# An antibody Fv against a bacterial BON domain

A surface that mixes polar groups with exposed hydrocarbon poses a chemical problem: a binder must cover the nonpolar patches without stranding the hydrogen-bonding groups between them. Here that surface is formed by helices and loops of a BON domain-containing protein from a Planctomycetales bacterium.

Target: MMTAEPTKPARHSPADIAASILRDSSYQPIRALKCSFRDGVLTIEGRLPNFHMNQLALTAVQDIEGVARIDNKVDVAR

Starting Fv: VH: QVQLVQSGAEVKKPGASVKVSCKASGYSFKKHIIHWVRQAPGQRLEWMGWISPYDGITRYSQKFQDRVTITRDTSTTTAYMELSSLRSEDTAVYYCALDSPHLPGGELSIWGQGTMVTVSS VL: DIVMTQSPDSLAVSLGERATINCKSSQSLLYDDIDENSLAWYQQKPGQPPNLLIYWASTRASGVPDRFSGSGSGTDFTLTISSLQAEDVAVYYCHQSYDDDFTFGGGTKVEIK

The two are predicted to dock like this:
């Protein structure tokens, strides 16, 4: 069993930071995108109506500390 | 402050290619999709395509997709548009422009100064 | 692709009078879920790049005077200049970003009568 790491109540994960950035959008499908983070990889998933909007969402979350790569799992469909 | 400074005017012969540069100044190069838009004299604006500087992903207008290549160099914060097999109707001012920082985007808020490309025999 | 049609091609308006420019899209630009239209208006003066005026059909870009307003939804959109000023002489373009093959209208030249 791994020793329990100290709880870090003040620190936000990269996924939480990404979700916060996307939550500022006025467009509900962008606010609804799911963010997860593991092993330096930030994963974004959900559904958006065009590729341009998908790429803008990825661009908005790119400079988050601790993120080595973004995995785009968004389904683009109208 | 973000600025887009484009390369100088070009004169080309039919059948040649042209490569226009767009140097972004400042912090935001990877954070903004860059569009290319052209305007022939007295004609409407025509969207040619965009590039995401972060990962180099591109999307092209169906009209230009067979002849246009958009690239970027993150180390010099510069985007490029190359148009091949030039014709006289490609005579136009070519602009680069930044997508809006507001999601969901789609509005072009900052424009380069334009690059005149003249195609003549 | 989505065709954007502007009318009129040109108009002449006296200083201080209202200018009205229409834009029609060949299909709806409305994202129903949020009642937002992916339509923008640009102003272009001779020898200059375009300048963003209105986005999302009716939202004024930063620094744009209150005399500029956008309206409409779906396929029919209007740019209004409530009291034309000398510096408003320009060509105005509508633009759609609804699909992944963006298109501009043909432009409307505004002149002083």
């Amino acid at each position: 069993m791994m020793t329990a790491e100290p709880t870090k109540p003040a620190r936000h994960s990269p996924a939480d930071i990404a979700a916060s950035i996307l939550r500022d959008s006025s467009y509900q499908p962008i606010r609804a995108l799911k963010c997860s983070f593991r092993d330096g990889v930030l994963t974004i998933e959900g559904r958006l109506p065009n590729f341009h909007m998908n790429q803008l969402a990825l661009t908005a979350v790119q400079d988050i500390e601790g993120v080595a790569r973004i995995d785009n799992k968004v389904d683009v469909a109208r | 402050q973000v600025q887009l400074v484009q390369s100088g005017a070009e004169v080309k012969k039919p059948g040649a290619s042209v490569k226009v540069s767009c140097k972004a100044s400042g912090y935001s190069f990877k954070k903004h999709i860059i569009h290319w838009v052209r305007q022939a004299p007295g004609q409407r604006l025509e969207w040619m395509g965009w590039i995401s500087p972060y990962d180099g992903i591109t999307r092209y207008s169906q009209k230009f997709q067979d002849r246009v290549t958009i690239t970027r160099d993150t180390s010099t914060t510069t985007a490029y548009m190359e148009l091949s097999s030039l014709r006289s109707e490609d005579t136009a001012v070519y602009y680069c422009a930044l997508d809006s920082p507001h999601l969901p985007g789609g509005e072009l808020s900052i424009w380069g100064q334009g690059t005149m490309v003249t195609v003549s025999s | 692709d989505i065709v954007m049609t502007q009318s009129p091609d040109s108009l002449a308006v006296s200083l201080g009078e209202r200018a009205t420019i229409n834009c029609k899209s060949s299909q709806s630009l409305l994202y129903d879920d949020i009642d937002e239209n992916s339509l923008a208006w640009y102003q272009q003066k001779p020898g200059q790049p375009p300048n963003l005026l209105i986005y999302w059909a009716s939202t004024r870009a930063s620094g744009v005077p209150d005399r500029f307003s956008g309206s409409g939804s779906g396929t029919d959109f209007t740019l209004t200049i409530s009291s034309l000023q000398a510096e408003d002489v320009a060509v105005y373009y509508c633009h759609q970003s609804y699909d992944d093959d963006f298109t501009f209208g043909g432009g409307t030249k505004v002149e002083i009568k």

All structures and binding effects come from computation, not measurement. H: and L: mark the antibody's heavy and light chains, each numbered sequentially; unprefixed residues belong to the target.

## The helix and its neighboring loops

Trial 1, H:Ser52→Ile/H:Tyr54→Leu/L:Tyr31→Leu, ranks far below the starting design. Originally H:Ser52 hydrogen-bonds to Gln55, H:Tyr54 touches Gln62, and L:Tyr31 lies against Tyr27 and Pro49 while bonding to Asn50. The replacements all lack hydroxyls, but the variant cannot be placed reliably, so the cause is unresolved. The start remains the running best.

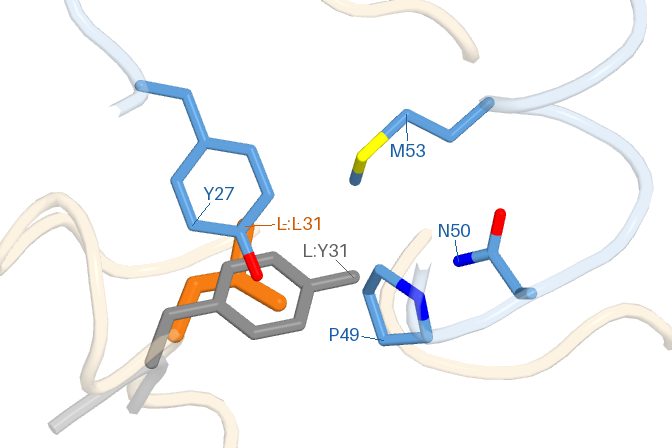
L:Tyr31→Leu, overlaid on the earlier pose near Tyr27, Pro49 and Asn50, with the old side chain gray, the new one orange and target residues blue. The close-ups each come from a single predicted structure, whose polar contacts are dashed; a bond that most other predictions lack is treated as absent in the text.

In trial 2, L:Ile34→Tyr/L:Tyr98→Leu, the modelled interaction gets stronger. L:Tyr34 trades the isoleucine's Tyr27 contact for Pro29 and Ala32, still touching Gln28. L:Leu98 keeps the backbone hydrogen bond to Asn50 and adds contact with Pro49 and Arg78. Elsewhere, H:His35 gains a bond to His52. Better coverage of the prolines may contribute, and the pair enters the running best.

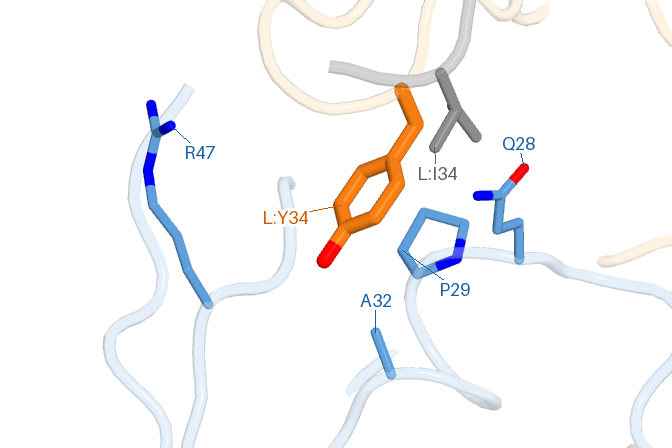
L:Ile34→Tyr beside Gln28, Pro29 and Ala32, with the old binder overlaid on the new pose.

For trial 3, H:Asp99→Thr/H:Ser109→Ala, the predicted effect is positive. The aspartate's hydrogen bond to His52 gives way to a threonine that only grazes His52 and Leu56, while H:109 has no persistent contact either way. At Gln62, a bond from the H:Lys30 backbone replaces one from H:Tyr54. Removing a charge near Leu56 may lower the cost of shedding water, though neither substitution is tested alone. Both are kept.

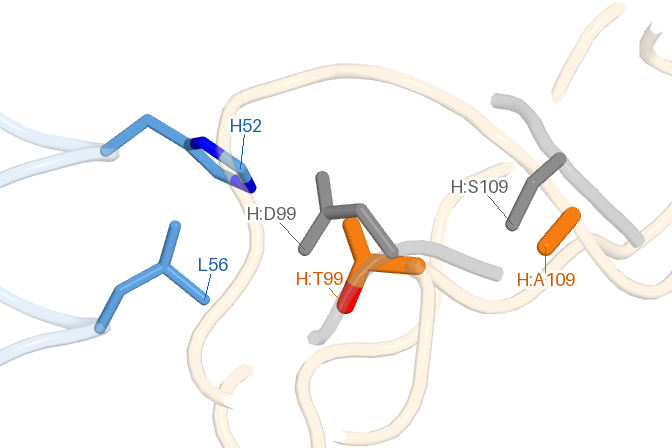
H:Asp99→Thr/H:Ser109→Ala, shown with His52 and Leu56.

Trial 4, H:Tyr54→Phe/L:Glu36→Gln/L:Phe102→Trp, is computed to be unfavorable and is dropped. The new rings keep their predecessors' partners, Gln62 for H:54 and His52 for L:102. L:Gln36 leaves Gln28 to touch Tyr27 and bond to the Ser26 backbone. These contacts offer no clear explanation.

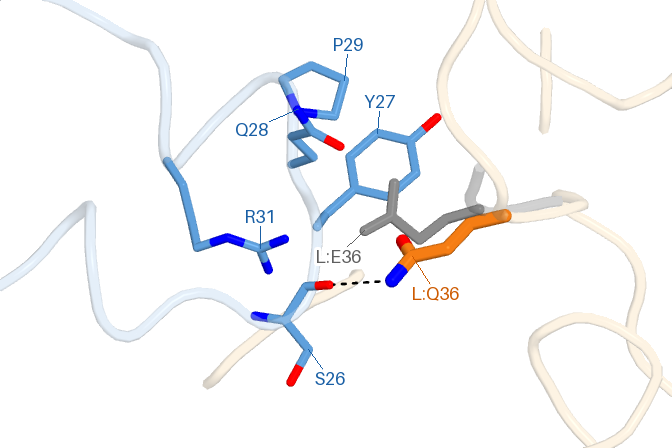
L:Glu36→Gln near Ser26, Tyr27, Gln28 and Arg31.

## Around His52 and Phe51

With H:Ile33→Gln/L:Leu98→His, trial 5 ranks much lower. H:Ile33 fits against His52, Gln55 and Leu56; glutamine keeps Leu56 and bonds to the His52 backbone, but loses Gln55. L:His98 gives up Pro49, and H:His35 disengages from His52. Polar groups seem poor replacements for hydrocarbon at one or both positions, and neither is retained.

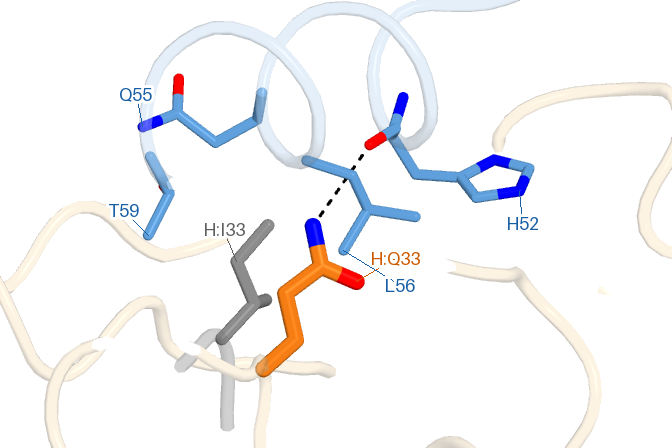
H:Ile33→Gln beside His52, Gln55 and Leu56.

The substitutions of trial 6, H:Arg59→Val/H:Gly106→Tyr, are expected to hurt and are set aside. The long arginine reaches Phe51, whereas valine finds no lasting partner. Neither does H:Tyr106, although the glycine brushed His52. Uncovering Phe51 or disturbing the CDR-H3 loop could account for the decline.

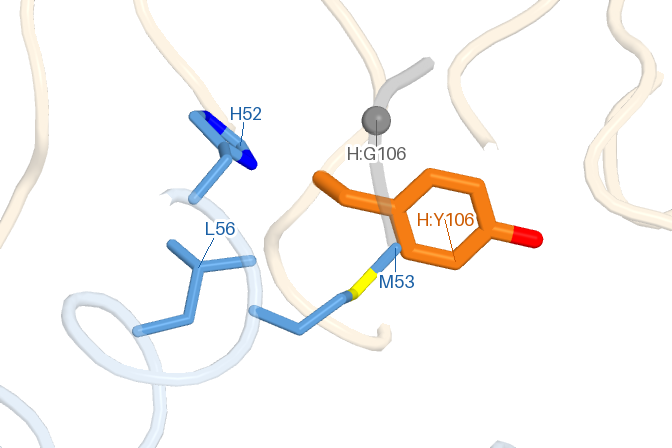
H:Gly106→Tyr, shown with His52, Met53 and Leu56.

## The Pro29 and Pro49 patch

Trial 7, L:Tyr31→Leu/L:Tyr34→Phe, leaves the predicted interaction essentially unchanged. L:Tyr31 now spans Pro29, Arg47, Leu48, Pro49 and Arg78, of which leucine retains only Pro49. L:Phe34 keeps Gln28 and Pro29, adding Ala32 and a backbone bond to Gln28. Either these changes offset each other, or L:Tyr31 contributes less here than its reach suggests. The running best keeps both tyrosines.

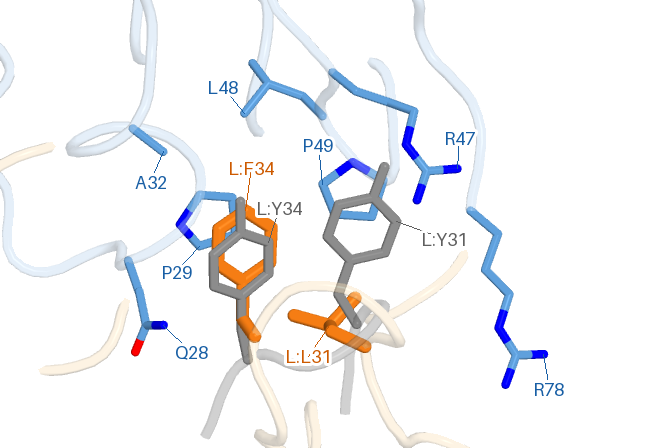
L:Tyr31→Leu/L:Tyr34→Phe among Gln28, Pro29, Arg47 and Pro49.

## The Gln55 face

Trial 8, H:Ser52→Ala/H:Ile57→Val/H:Glu107→Ala, ranks higher and becomes the running best. H:Ala52 stays against Gln55 without the serine's hydrogen bond, and H:Val57 rests on Gln55, which isoleucine only skimmed. H:Ala107 lightly meets Tyr27, replacing a glutamate with no stable partner. The L:Ser28 backbone also gains a bond to Arg78, and L:Trp56 one to the Ser26 backbone. Smaller side chains may let the surfaces settle together, but credit belongs to the set.

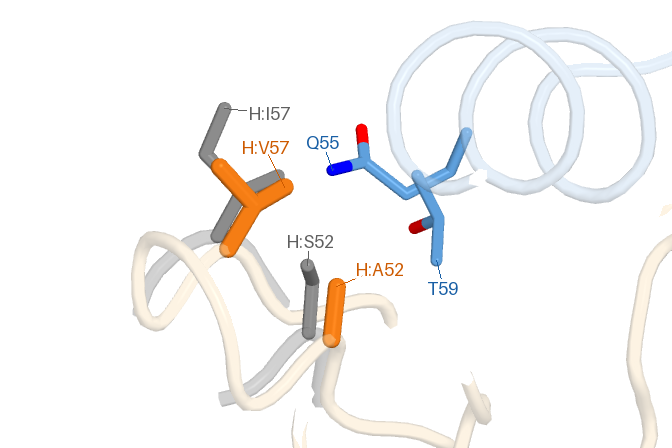
H:Ser52→Ala/H:Ile57→Val beside Gln55 and Thr59.

## CDR-L1 and the target's arginines

The modelled interaction gets much weaker in trial 9, L:Tyr31→Leu/L:Tyr34→Ile, which is discarded. L:Leu31 touches only Tyr27 and Pro49, losing the tyrosine's broad coverage and its bond to the Ala77 backbone. L:Ile34 keeps Gln28 and Pro29 and adds Tyr27, while CDR-H3 loses bonds to Ile21 and Ser26. Since L:Leu31 was tolerated alongside L:Phe34, a ring at L:34 appears valuable, although the background has changed since trial 7.

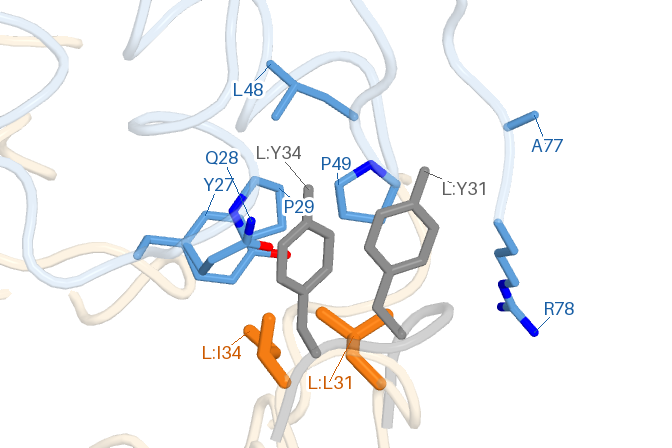
L:Tyr31→Leu/L:Tyr34→Ile near Tyr27, Pro29, Pro49 and Ala77.

Trial 10, H:Asp55→Gln/L:Tyr34→Ile/L:Glu36→Lys, has a strongly negative predicted effect. H:Gln55 preserves the aspartate's bond to the target's Gln55 and also reaches Thr59 and Gln62. L:Ile34 behaves as in trial 9, and the same CDR-H3 bonds disappear. L:Glu36 bonded to the Gln28 backbone and paired with Arg31; lysine, probably repelled by that arginine, disengages. New salt bridges to Arg47 and Arg78 do not compensate, and the running best stands.

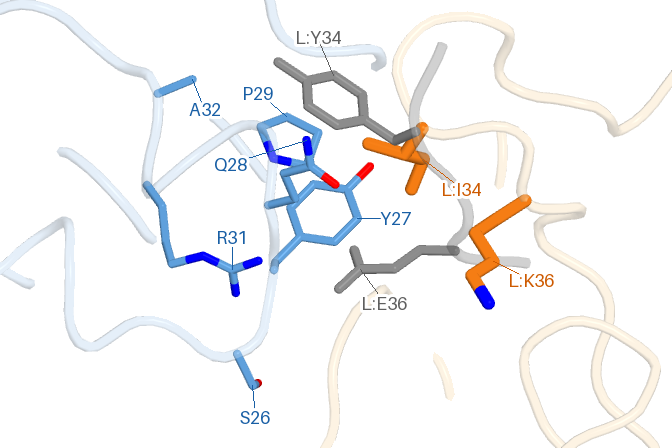
L:Tyr34→Ile/L:Glu36→Lys near Gln28, Pro29 and Arg31.

In trial 11, H:Val57→Ile/H:Gly106→Ser/L:Tyr31→Arg is computed to be highly unfavorable and is rejected. H:Ile57 still touches Gln55, and H:Ser106 adds a side-chain bond to Tyr27. L:Arg31 keeps Pro49 and the Ala77 bond but covers less than tyrosine and brings positive charge close to Arg47. That repulsion may contribute, as may CDR-H3's lost bonds to Ser25, Ser26 and His52.

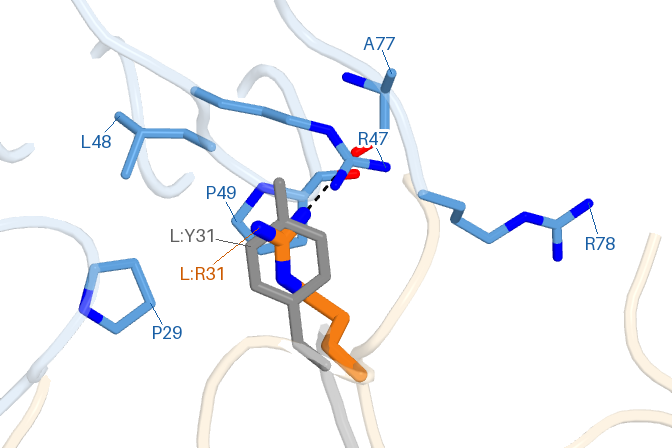
L:Tyr31→Arg beside Arg47, Pro49, Ala77 and Arg78.

## CDR-H3 and the Ser25–Tyr27 loop

Trial 12, H:Thr99→Trp/H:Gly106→Ile, ranks lower and is not kept. H:Thr99 hydrogen-bonds to His52 in the running best; tryptophan bonds to Tyr27 instead and lies against His52 and Leu56. H:Ile106 keeps the glycine's backbone bond to Tyr27 and adds side-chain contact. However, H:Pro101 and H:His102 lose bonds to Ser25, Ser26 and Ile21, suggesting that the extra bulk displaces the loop.

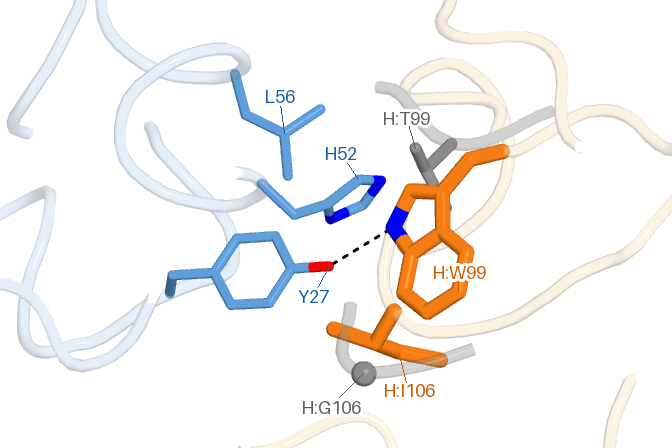
H:Thr99→Trp/H:Gly106→Ile among Tyr27, His52 and Leu56.

The modelled interaction weakens with trial 13, H:Leu103→Ala/L:Leu98→Ala, so both leucines stay. H:Ala103 loses the backbone bond to Ser26, and H:Thr99 releases His52. L:Ala98 retains its backbone bond to Asn50 but no longer reaches Pro49 or Arg78. The leucines plausibly supply packing or loop support that a methyl group cannot.

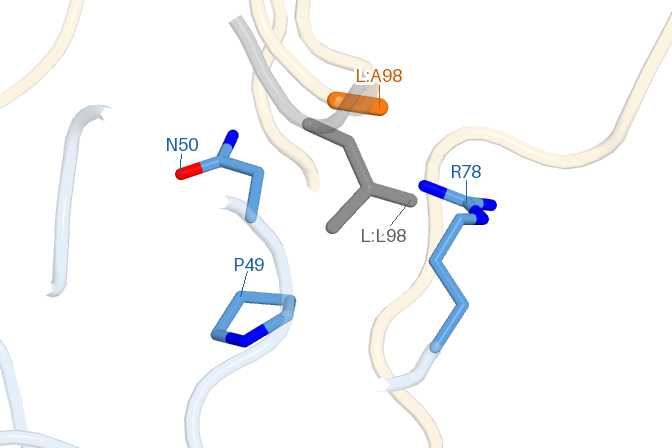
L:Leu98→Ala near Pro49, Asn50 and Arg78.

## The Arg47 and Arg78 edge

Trial 14, L:Tyr31→Asp/L:Leu98→Gln, is expected to hurt greatly and is dropped. L:Asp31 exchanges the tyrosine's contacts for a salt bridge to Arg47, which gains L:Asp33 as a partner but loses L:Asp32. L:Gln98 keeps Asn50 and Arg78, but neither new residue covers Pro49. Exposed ion pairs apparently cannot replace that nonpolar contact.

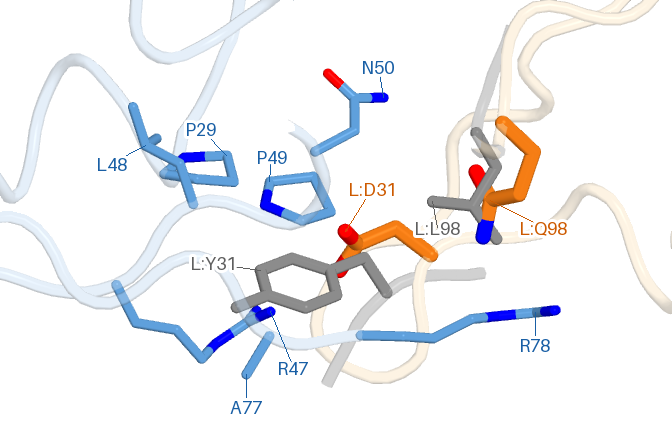
L:Tyr31→Asp/L:Leu98→Gln around Arg47, Pro49, Asn50 and Arg78.

For trial 15, H:Asp55→Lys/L:Asp99→Tyr, the predicted effect is sharply negative, leaving the running best unchanged. L:Tyr99 lies against Arg78 and bonds to it, where aspartate only grazed Asn50. H:Lys55 forfeits the bond to Gln55, and CDR-H3 loses bonds to Ser25, Ser26 and His52. Those losses seem to outweigh the local gain.

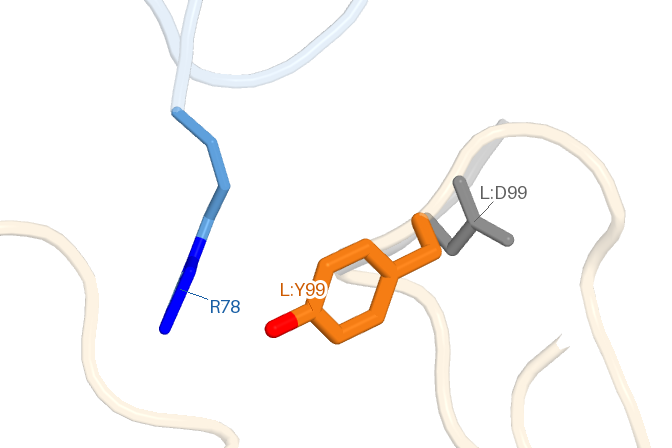
L:Asp99→Tyr beside Arg78.

## What the site asks of a binder

The best design overall comes from trial 8 and also carries the substitutions of trials 2 and 3. It ranks far above the start, with a confidently predicted interface.

Final Fv: VH: QVQLVQSGAEVKKPGASVKVSCKASGYSFKKHIIHWVRQAPGQRLEWMGWIAPYDGVTRYSQKFQDRVTITRDTSTTTAYMELSSLRSEDTAVYYCALTSPHLPGGALAIWGQGTMVTVSS VL: DIVMTQSPDSLAVSLGERATINCKSSQSLLYDDYDENSLAWYQQKPGQPPNLLIYWASTRASGVPDRFSGSGSGTDFTLTISSLQAEDVAVYYCHQSLDDDFTFGGGTKVEIK

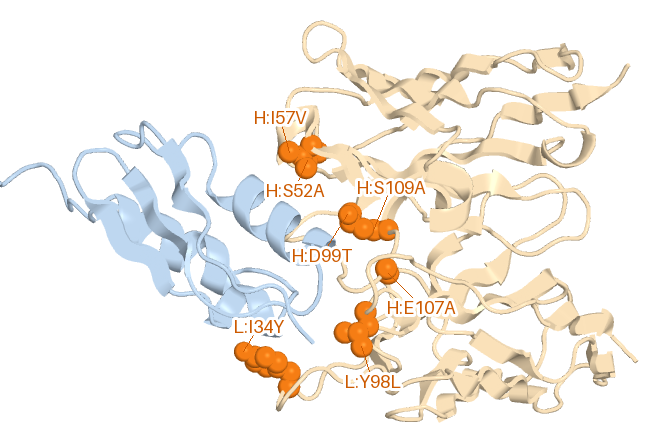
The final complex, with the target pale blue, the binder pale orange and side chains differing from the start as orange spheres.

Because substitutions came in groups, preferences at single positions are inferences. On the light chain, the predictions favor an aromatic ring at L:34 against Gln28 and Pro29, and leucine at L:98 against Pro49. Tyrosine suits L:31, though leucine is tolerated in one setting. Acidic L:Glu36 complements Arg31, while L:Asp100 and L:Phe102 engage the start of the Phe51 helix.

Along that helix, the predictions favor nonpolar H:Ile33, compact H:Ala52 and H:Val57, aspartate at H:55 for Gln55, long H:Arg59 for Phe51, and small, neutral H:Thr99 alongside H:His35 at His52. CDR-H3 fares best with H:Leu103 and H:Gly106 intact and its backbone bonded to Ser25–Tyr27.

The predictions disfavor positive charge beside Arg31 or Arg47, polar replacements over Pro49, added bulk in CDR-H3, and new local contacts that come at the expense of that loop's hydrogen bonds.